# Reading a nanobody interface with a DUF721 domain-containing protein

The target, a DUF721 domain-containing protein: MFAFMKSNREPYAGWMMWLQIHYLRSMERNDAKPLKAAIQQFIRAHRMQGKLDEVDVVKAWGVVFGVFVEKQTRSLRLQLDGKLWVKLDSGPLKEELMMAKGKMVDLLNEELGRPLIKEIVIQ

The starting binder, a nanobody: QVQLQESGGGLVQAGGSLRLSCAAAGRTLRLIEMGWFRQAPGKEREFVGTMHLRLGFKYYADSVKGRFIISRDNAKNTVYLQMNSLKPEDTAVYYCAADLSKIPGADDYDYWGQGTQVTVSS

Here is the predicted structure of the unmutated complex.
């Protein structure tokens, strides 16, 4: 007697789990190569999206904070967890912006059109 | 598309005070930052201070820190420079400058006022 489970219809999470299951089963068959390649291509696309998000954040930084802050900014690094690491040339500017980190997150996400930034860390 | 007008300059004795105004008119919706610069005769333009209009932070050059205060009128697109304990070396033409949120990586402020003269006598 076979138990029938209703599949998860969530477009993203359910599809990912189905891919993992089918990948494992296809490795027991002679045709595992095409499914493995599809999974690896999906992983590469996800990593590329992280790099494209960082470019968008770098552009939003200048648009939102203006010329003075941008000239003082040495580097921006966006982690996949949404943590934005900021290195500034000026200690006094760092002190001023530390007091405004929450507002900075709000302004950046507003410019980006989505909640990509979760936290700003100023070095 | 944005016009900046400085006012409030004049002649003052050393140790005195002046308050400069910079009124922004025109398409001011996207203003991010307004700053103050000064240029003495025969010298290069010098940064004085800036205010970010959305974050509210302020930043000052070392030469004026503690003596000059930037503030704004939220009901009007006007930024002020309160100059206290003035010295003869503060004598210069003072310029207002503004930046908008449309050009990432810009080298300079988008808009500049015509300037107002401040003269501090001994």
């Amino acid at each position: 007697m076979f138990a029938f489970m209703k599949s998860n219809r969530e477009p993203y999470a359910g599809w990912m789990m189905w891919l993992q299951i089918h990948y494992l089963r296809s490795m027991e068959r002679n045709d595992a190569k095409p499914l493995k390649a599809a999974i690896q291509q999906f992983i590469r696309a996800h990593r590329m999206q992280g790099k494209l998000d960082e470019v968008d954040v770098v552009k939003a930084w200048g648009v939102v904070f203006g010329v003075f802050v941008e000239k003082q900014t040495r580097s921006l690094r966006l982690q996949l967890d949404g943590k934005l690491w900021v290195k500034l040339d000026s200690g006094p500017l760092k002190e001023e912006l530390m007091m405004a980190k929450g507002k900075m997150v709000d302004l950046l996400n507003e410019e980006l059109g989505r909640p990509l930034i979760k936290e700003i860390v100023i070095q | 598309q944005v016009q900046l007008q400085e006012s409030g300059g004049g002649l003052v004795q050393a140790g005195g005070s002046l308050r400069l105004s910079c009124a922004a008119a025109g398409r001011t919706l996207r203003l991010i930052e307004m700053g103050w610069f000064r240029q003495a005769p025969g010298k290069e333009r010098e940064f004085v201070g800036t205010m970010h209009l959305r974050l509210g932070f302020k930043y000052y050059a070392d030469s004026v820190k503690g003596r000059f205060i930037i503030s704004r009128d939220n009901a009007k697109n006007t930024v002020y420079l309160q100059m206290n304990s003035l010295k003869p070396e503060d004598t210069a033409v003072y310029y207002c400058a503004a930046d908008l949120s449309k050009i990432p990586g810009a080298d300079d402020y988008d808009y500049w006022g015509q300037g107002t003269q401040v003269t501090v006598s001994s």

The site is mostly helical, taking in target residues G62 to K71 and a largely nonpolar surface from P92 to L107. All three binder CDR loops reach it. Numbering is sequential along each chain and follows no antibody scheme. Nothing here is measured: structures and outcomes alike are computed predictions.

Each variant is compared with the parent, the best design so far, and its edits are kept only if it becomes the new parent.

## Variant 1

With E to F at position 33 and F to D at position 57, predicted affinity falls sharply. In the parent, binder E33 hydrogen-bonds to the backbone of target F68, and binder F57 lies against target V69, L93, E96 and L97. The variant cannot be placed reliably, but phenylalanine cannot make that bond, and aspartate would bring negative charge beside E96.

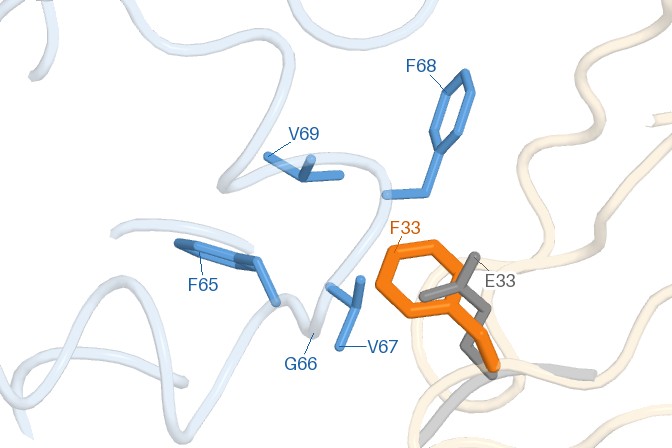
E to F at position 33, overlaid on the parent's pose, with the old side chain gray, the new one orange and target F65 to V69 blue. Here and below, any dashes link polar atoms that lie close in one sampled model; the text goes by what most predictions agree on, which may be fewer bonds.

## Variant 2

R to G at position 54, F to G at position 57 and Y to F at position 59 give a variant predicted to bind far less tightly. Its pose is uncertain. The edits remove groups that make a salt bridge to target E110, cover target L93 and L97, and hydrogen-bond to target S90, respectively. Any of these losses could matter.

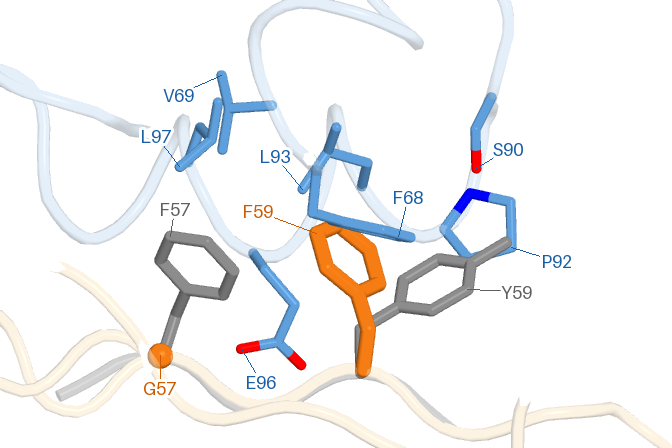
Y to F at position 59 and F to G at position 57, overlaid on the parent's pose near target F68, S90 and L93.

## Variant 3

With I to N at position 32, D to E at position 99 and Y to H at position 109, the binder is expected to rank far below the parent. No dependable complex emerges. Asparagine may suit target F65 and G66 less than isoleucine does, and the longer glutamate may misalign a hydrogen bond to the target V67 backbone. Binder Y109 only grazes target F68 in the parent.

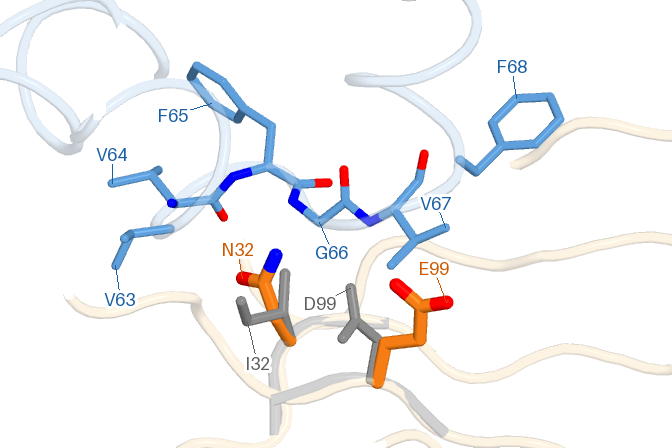
I to N at position 32 and D to E at position 99, overlaid on the parent's pose beside target V63 to F68.

## Variant 4

The prediction is that Y to I at position 59 and D to S at position 107 greatly strengthen binding. Binder I59 keeps contact with target F68 and P92, giving up L93 and the hydrogen bond to S90. Binder position 107 still bonds to target K71 through its own backbone, which needs no particular side chain.

Elsewhere, binder K102 and Y109 settle against target V67, while binder R54 and F57 lose target L107 and V69, respectively. A compact isoleucine may let the loops seat better, though neither edit can be credited alone. This variant becomes the parent.

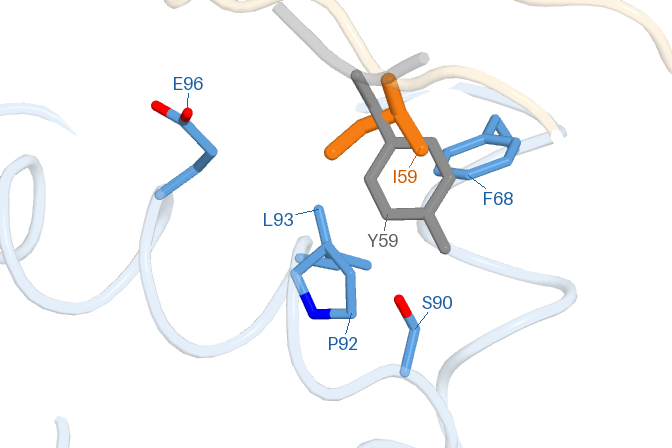
Y to I at position 59, near target F68, S90, P92 and L93.

## Variant 5

After T to M at position 50 and F to D at position 57, computed affinity drops steeply. The geometry is unresolved. Methionine may crowd target F68, which the smaller threonine touches, and aspartate again puts charge where the target offers leucines and the acidic E96.

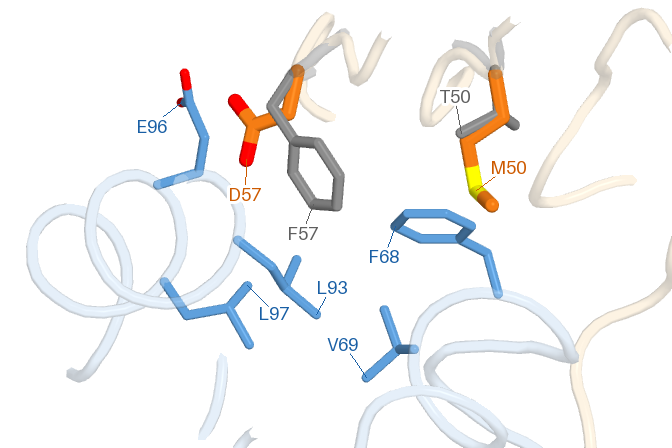
F to D at position 57 and T to M at position 50, overlaid on the parent's pose near target F68, L93 and E96.

## Variant 6

The variant with I to V at position 59 and Y to S at position 109 is modelled as binding much less tightly. It has no trustworthy pose. Both side chains shrink, plausibly leaving target F68, P92 and V67 less well covered.

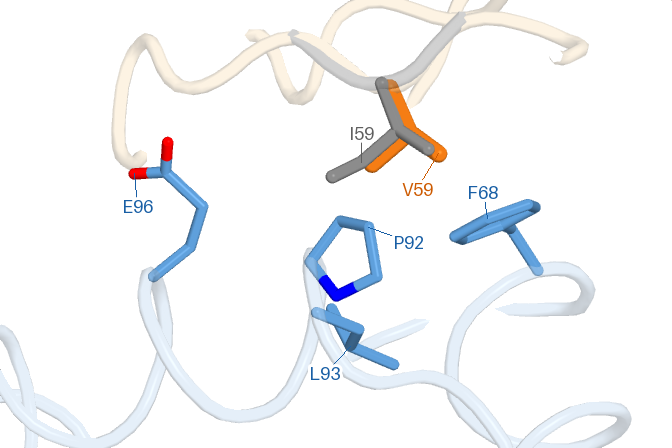
I to V at position 59, overlaid on the parent's pose near target F68 and P92.

## Variant 7

T to V at position 50, R to Q at position 54 and Y to L at position 109 put the binder far below the parent in predicted binding. In the parent, binder R54 hydrogen-bonds to the target V64 backbone and, through its own backbone, to target K103. Glutamine may fall short of V64, while the other edits reshape side chains touching target F68 and V67. With the variant's placement unknown, these remain guesses.

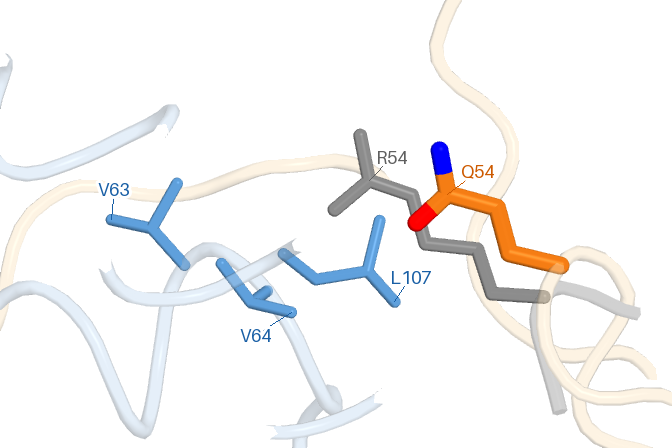
R to Q at position 54, near target V63, V64 and L107.

## Variant 8

I to Q at position 59 and S to K at position 107 are expected to weaken binding. Binder Q59 touches target F68, P92 and now L93, and binder K107 keeps the backbone bond to target K71. Other contacts shift both ways: binder E33 gains a bond to target V67, for example, while binder R54 loses its bond to target V64. The cost may lie in burying a polar amide on a nonpolar patch, or in bringing two lysines together.

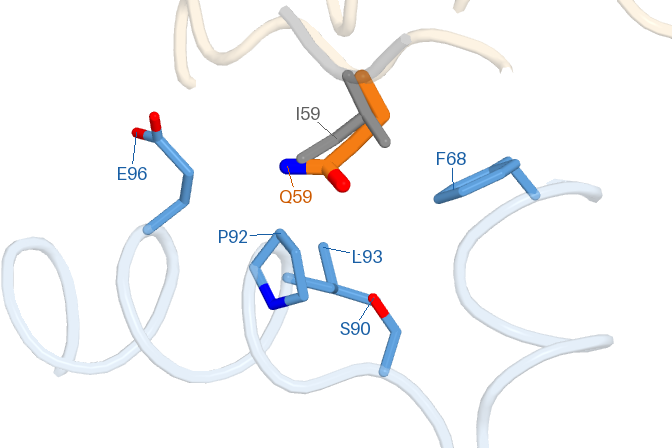
I to Q at position 59, near target F68, P92 and L93.

## Variant 9

With F to L at position 57, D to N at position 108 and Y to F at position 109, modelled affinity decreases greatly. The edits look conservative, yet no convincing complex forms. They remove a ring beside target L93, a negative charge near target K71 and a hydroxyl from the residue touching target V67. Their effects cannot be separated.

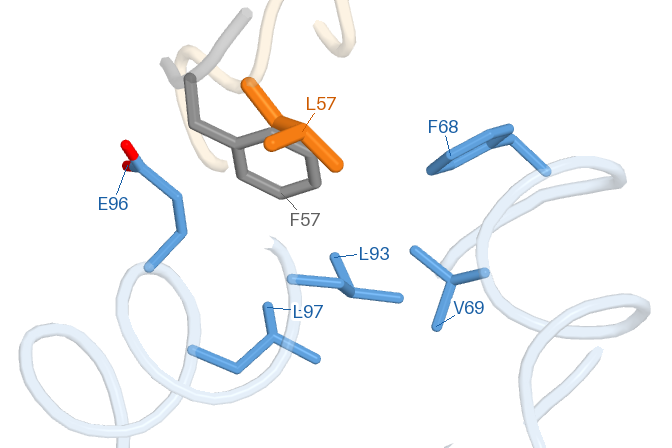
F to L at position 57, near target L93, E96 and L97.

## Variant 10

A to K at position 106 and Y to L at position 109 yield much looser predicted binding. In the parent, binder A106 skims target E70 and binder Y109 rests on target V67. Neither replacement holds a steady contact. Binder I59 gains target L93, but binder K102 leaves V67 and binder E33 loses its bond to target F68. A weaker grip around V67 and F68 is a plausible cause.

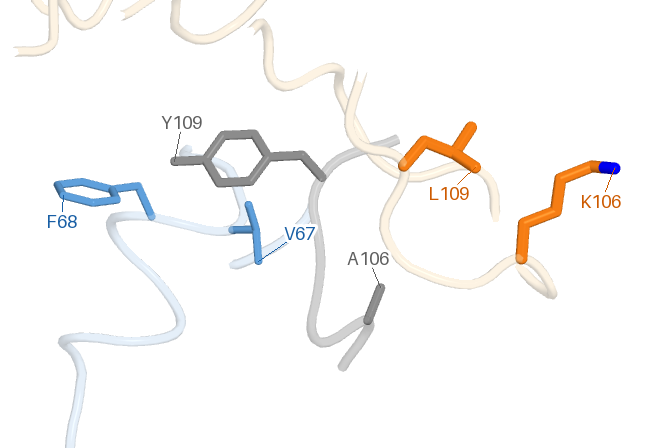
Y to L at position 109 and A to K at position 106, with target V67 and F68.

## Variant 11

With F to Y at position 57 and Y to L at position 109, the binder is predicted to rank far below the parent. Its position on the target is unclear. The added hydroxyl may fit poorly near target L93 and L97, but leucine at 109 also appears in variants 7 and 10 and could itself explain the drop.

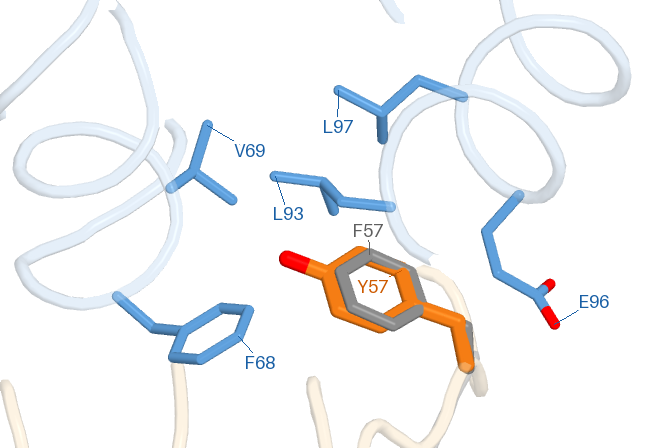
F to Y at position 57, overlaid on the parent's pose near target L93, E96 and L97.

## Variant 12

H to N at position 52 and A to G at position 106 are expected to strengthen binding. Binder N52 keeps the hydrogen bond to the target F65 backbone without histidine's packing, and binder G106 still only brushes target E70. Binder E33 adds a bond to the target V67 backbone and binder R54 regains target L107, while binder I32 and K102 lose target G66 and V67, respectively. A smaller hydrogen-bond donor or a more flexible CDR3 may ease the fit. Both edits pass into the new parent.

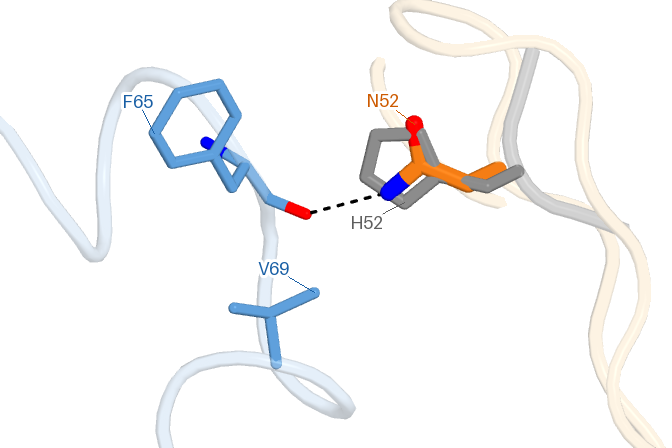
H to N at position 52, near target F65 and V69.

## Variant 13

After E to Y at position 33, D to T at position 99 and S to T at position 107, predicted affinity is far lower. No reliable pose is found. In the parent, binder E33 bonds to the backbone of target V67 and F68, and binder D99 to that of V67. Carboxylates are good partners for backbone NH groups, so losing both probably matters more than the small change at 107.

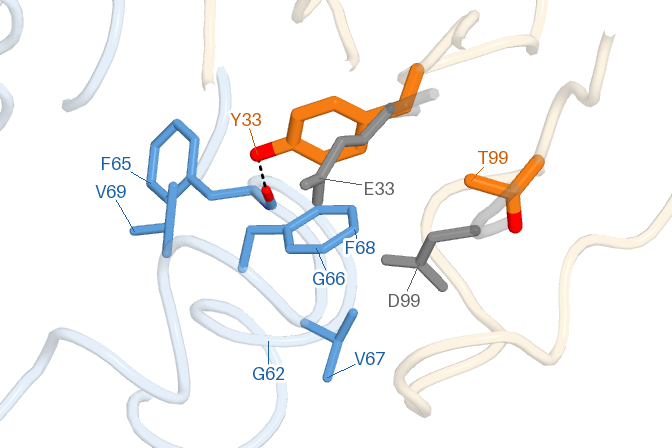
E to Y at position 33 and D to T at position 99, near target F65 to V69.

## Variant 14

The variant with R to S at position 30, M to Y at position 34 and L to D at position 100 is computed to bind more tightly. None of the new residues touches the target steadily, and the salt bridge from binder R30 to target E111 disappears. Binder I59 gains target L93 and E96, while binder I32, R54 and F57 lose target F65, L107 and L97, respectively. These contacts do not explain the gain, which may be indirect. This variant is now the parent.

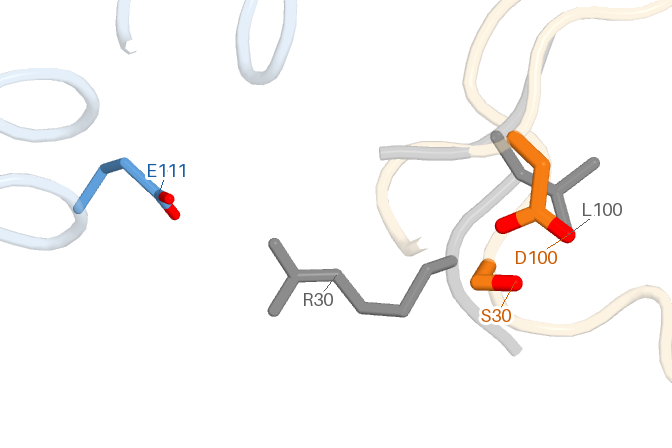
R to S at position 30 and L to D at position 100, with target E111.

## Variant 15

With F to H at position 57 and Y to R at position 109, predicted binding falls far short of the parent's. The arrangement is uncertain, but both replacements are more polar and probably make poorer partners for target L93 and V67.

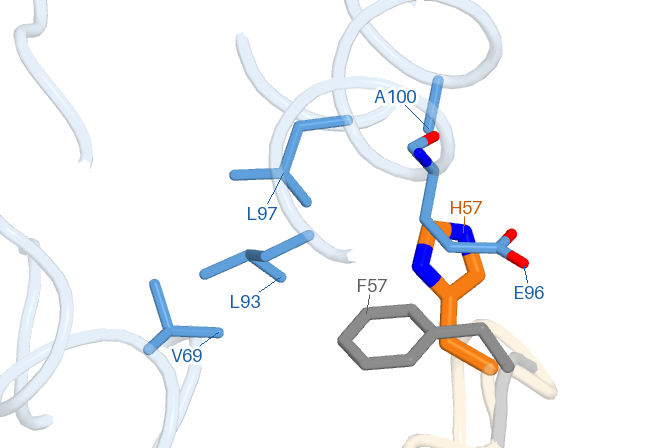
F to H at position 57, overlaid on the parent's pose near target L93, E96 and L97.

## Variant 16

The prediction is that L to Y at position 55 and D to N at position 108 greatly weaken binding. Binder L55 nestles among target F65, K103 and M104, whereas tyrosine reaches only L107, suggesting it is too large for that space. At binder position 108, a salt bridge to target K71 becomes a hydrogen bond. Binder R54 also loses its backbone bond to target K103.

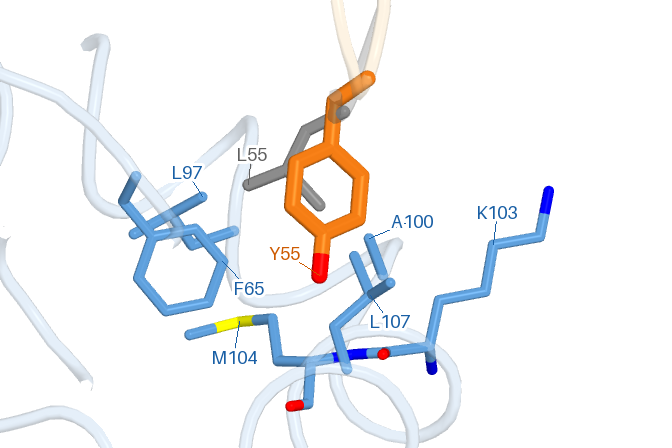
L to Y at position 55, near target F65, K103, M104 and L107.

## Variant 17

With T to S at position 50, S to W at position 107 and Y to R at position 109, computed affinity falls heavily. Binder positions 50 and 109 release target F68 and V67, and binder D108 loses its salt bridge to target K71. Binder W107 now covers V67 and binder F57 regains target L97, but these gains apparently do not compensate.

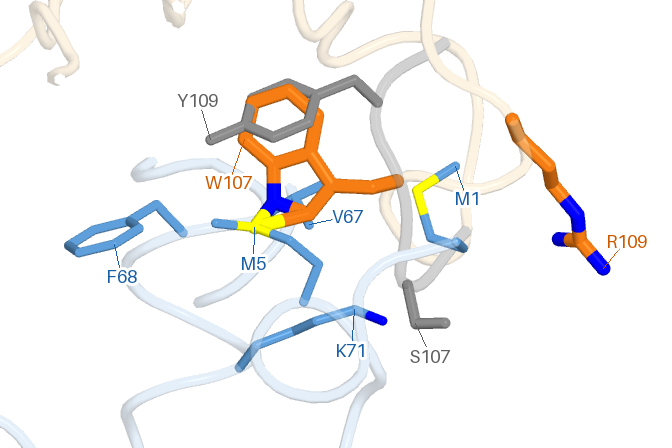
S to W at position 107 and Y to R at position 109, with the parent overlaid on the variant's pose near target V67, F68 and K71.

## Variant 18

N to Y at position 52 and F to N at position 57 give a variant predicted to bind far less tightly. It cannot be positioned with confidence. Tyrosine may be too long to preserve the bond to the target F65 backbone, and asparagine offers little nonpolar surface to target L93.

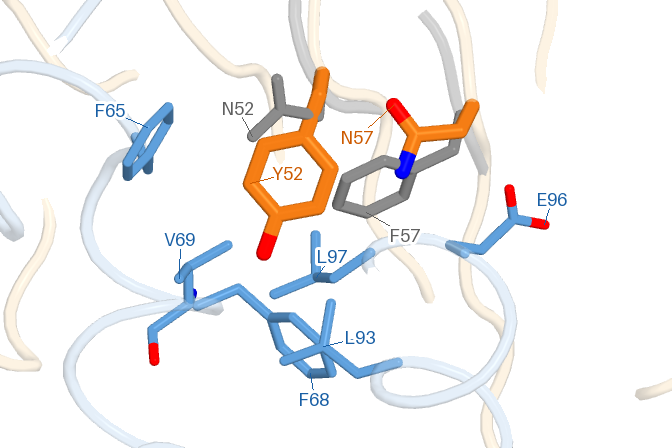
N to Y at position 52 and F to N at position 57, overlaid on the parent's pose near target F65, L93 and E96.

## What this target wants

The best design is variant 14, which also carries the edits of variants 4 and 12: QVQLQESGGGLVQAGGSLRLSCAAAGRTLSLIEYGWFRQAPGKEREFVGTMNLRLGFKIYADSVKGRFIISRDNAKNTVYLQMNSLKPEDTAVYYCAADDSKIPGGSDYDYWGQGTQVTVSS

It is predicted to bind far better than the start, with a confidently modelled interface.

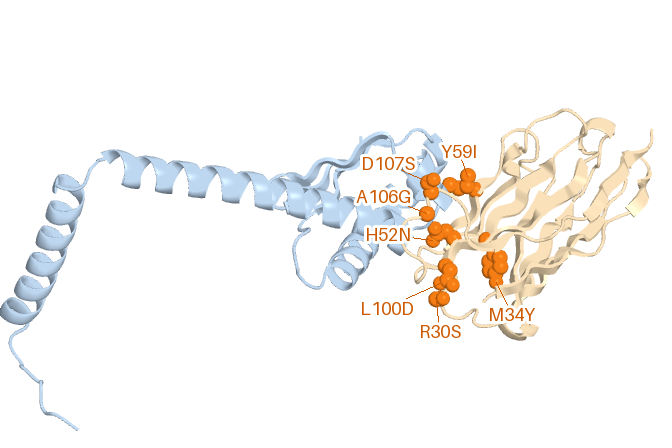
The final complex, with the target pale blue, the binder pale orange and side chains that differ from the start as orange spheres.

Every variant combines edits, so preferences at single positions are inferences. The predictions favor closely fitted nonpolar side chains in CDR2: leucine at 55 against target F65, K103 and M104, phenylalanine at 57 against target L93 and E96, and isoleucine at 59 against target F68, P92, L93 and E96. Binder F47 and T50 also cover target F68, while binder D99 and Y109 cover target V67.

They also favor polar partners for the target's backbone: binder E33 for V67 and F68, binder N52 for F65, and binder R54 for V64. An acidic residue at binder position 108 pairs with target K71, and small residues appear to suit 106 and 107.

The predictions argue against adding bulk at binder positions 52 or 55, making 59 a polar amide, or removing the carboxylates at 33, 99 and 108. Most consistently, they disfavor designs that replace binder F57 or Y109, even with a close chemical relative.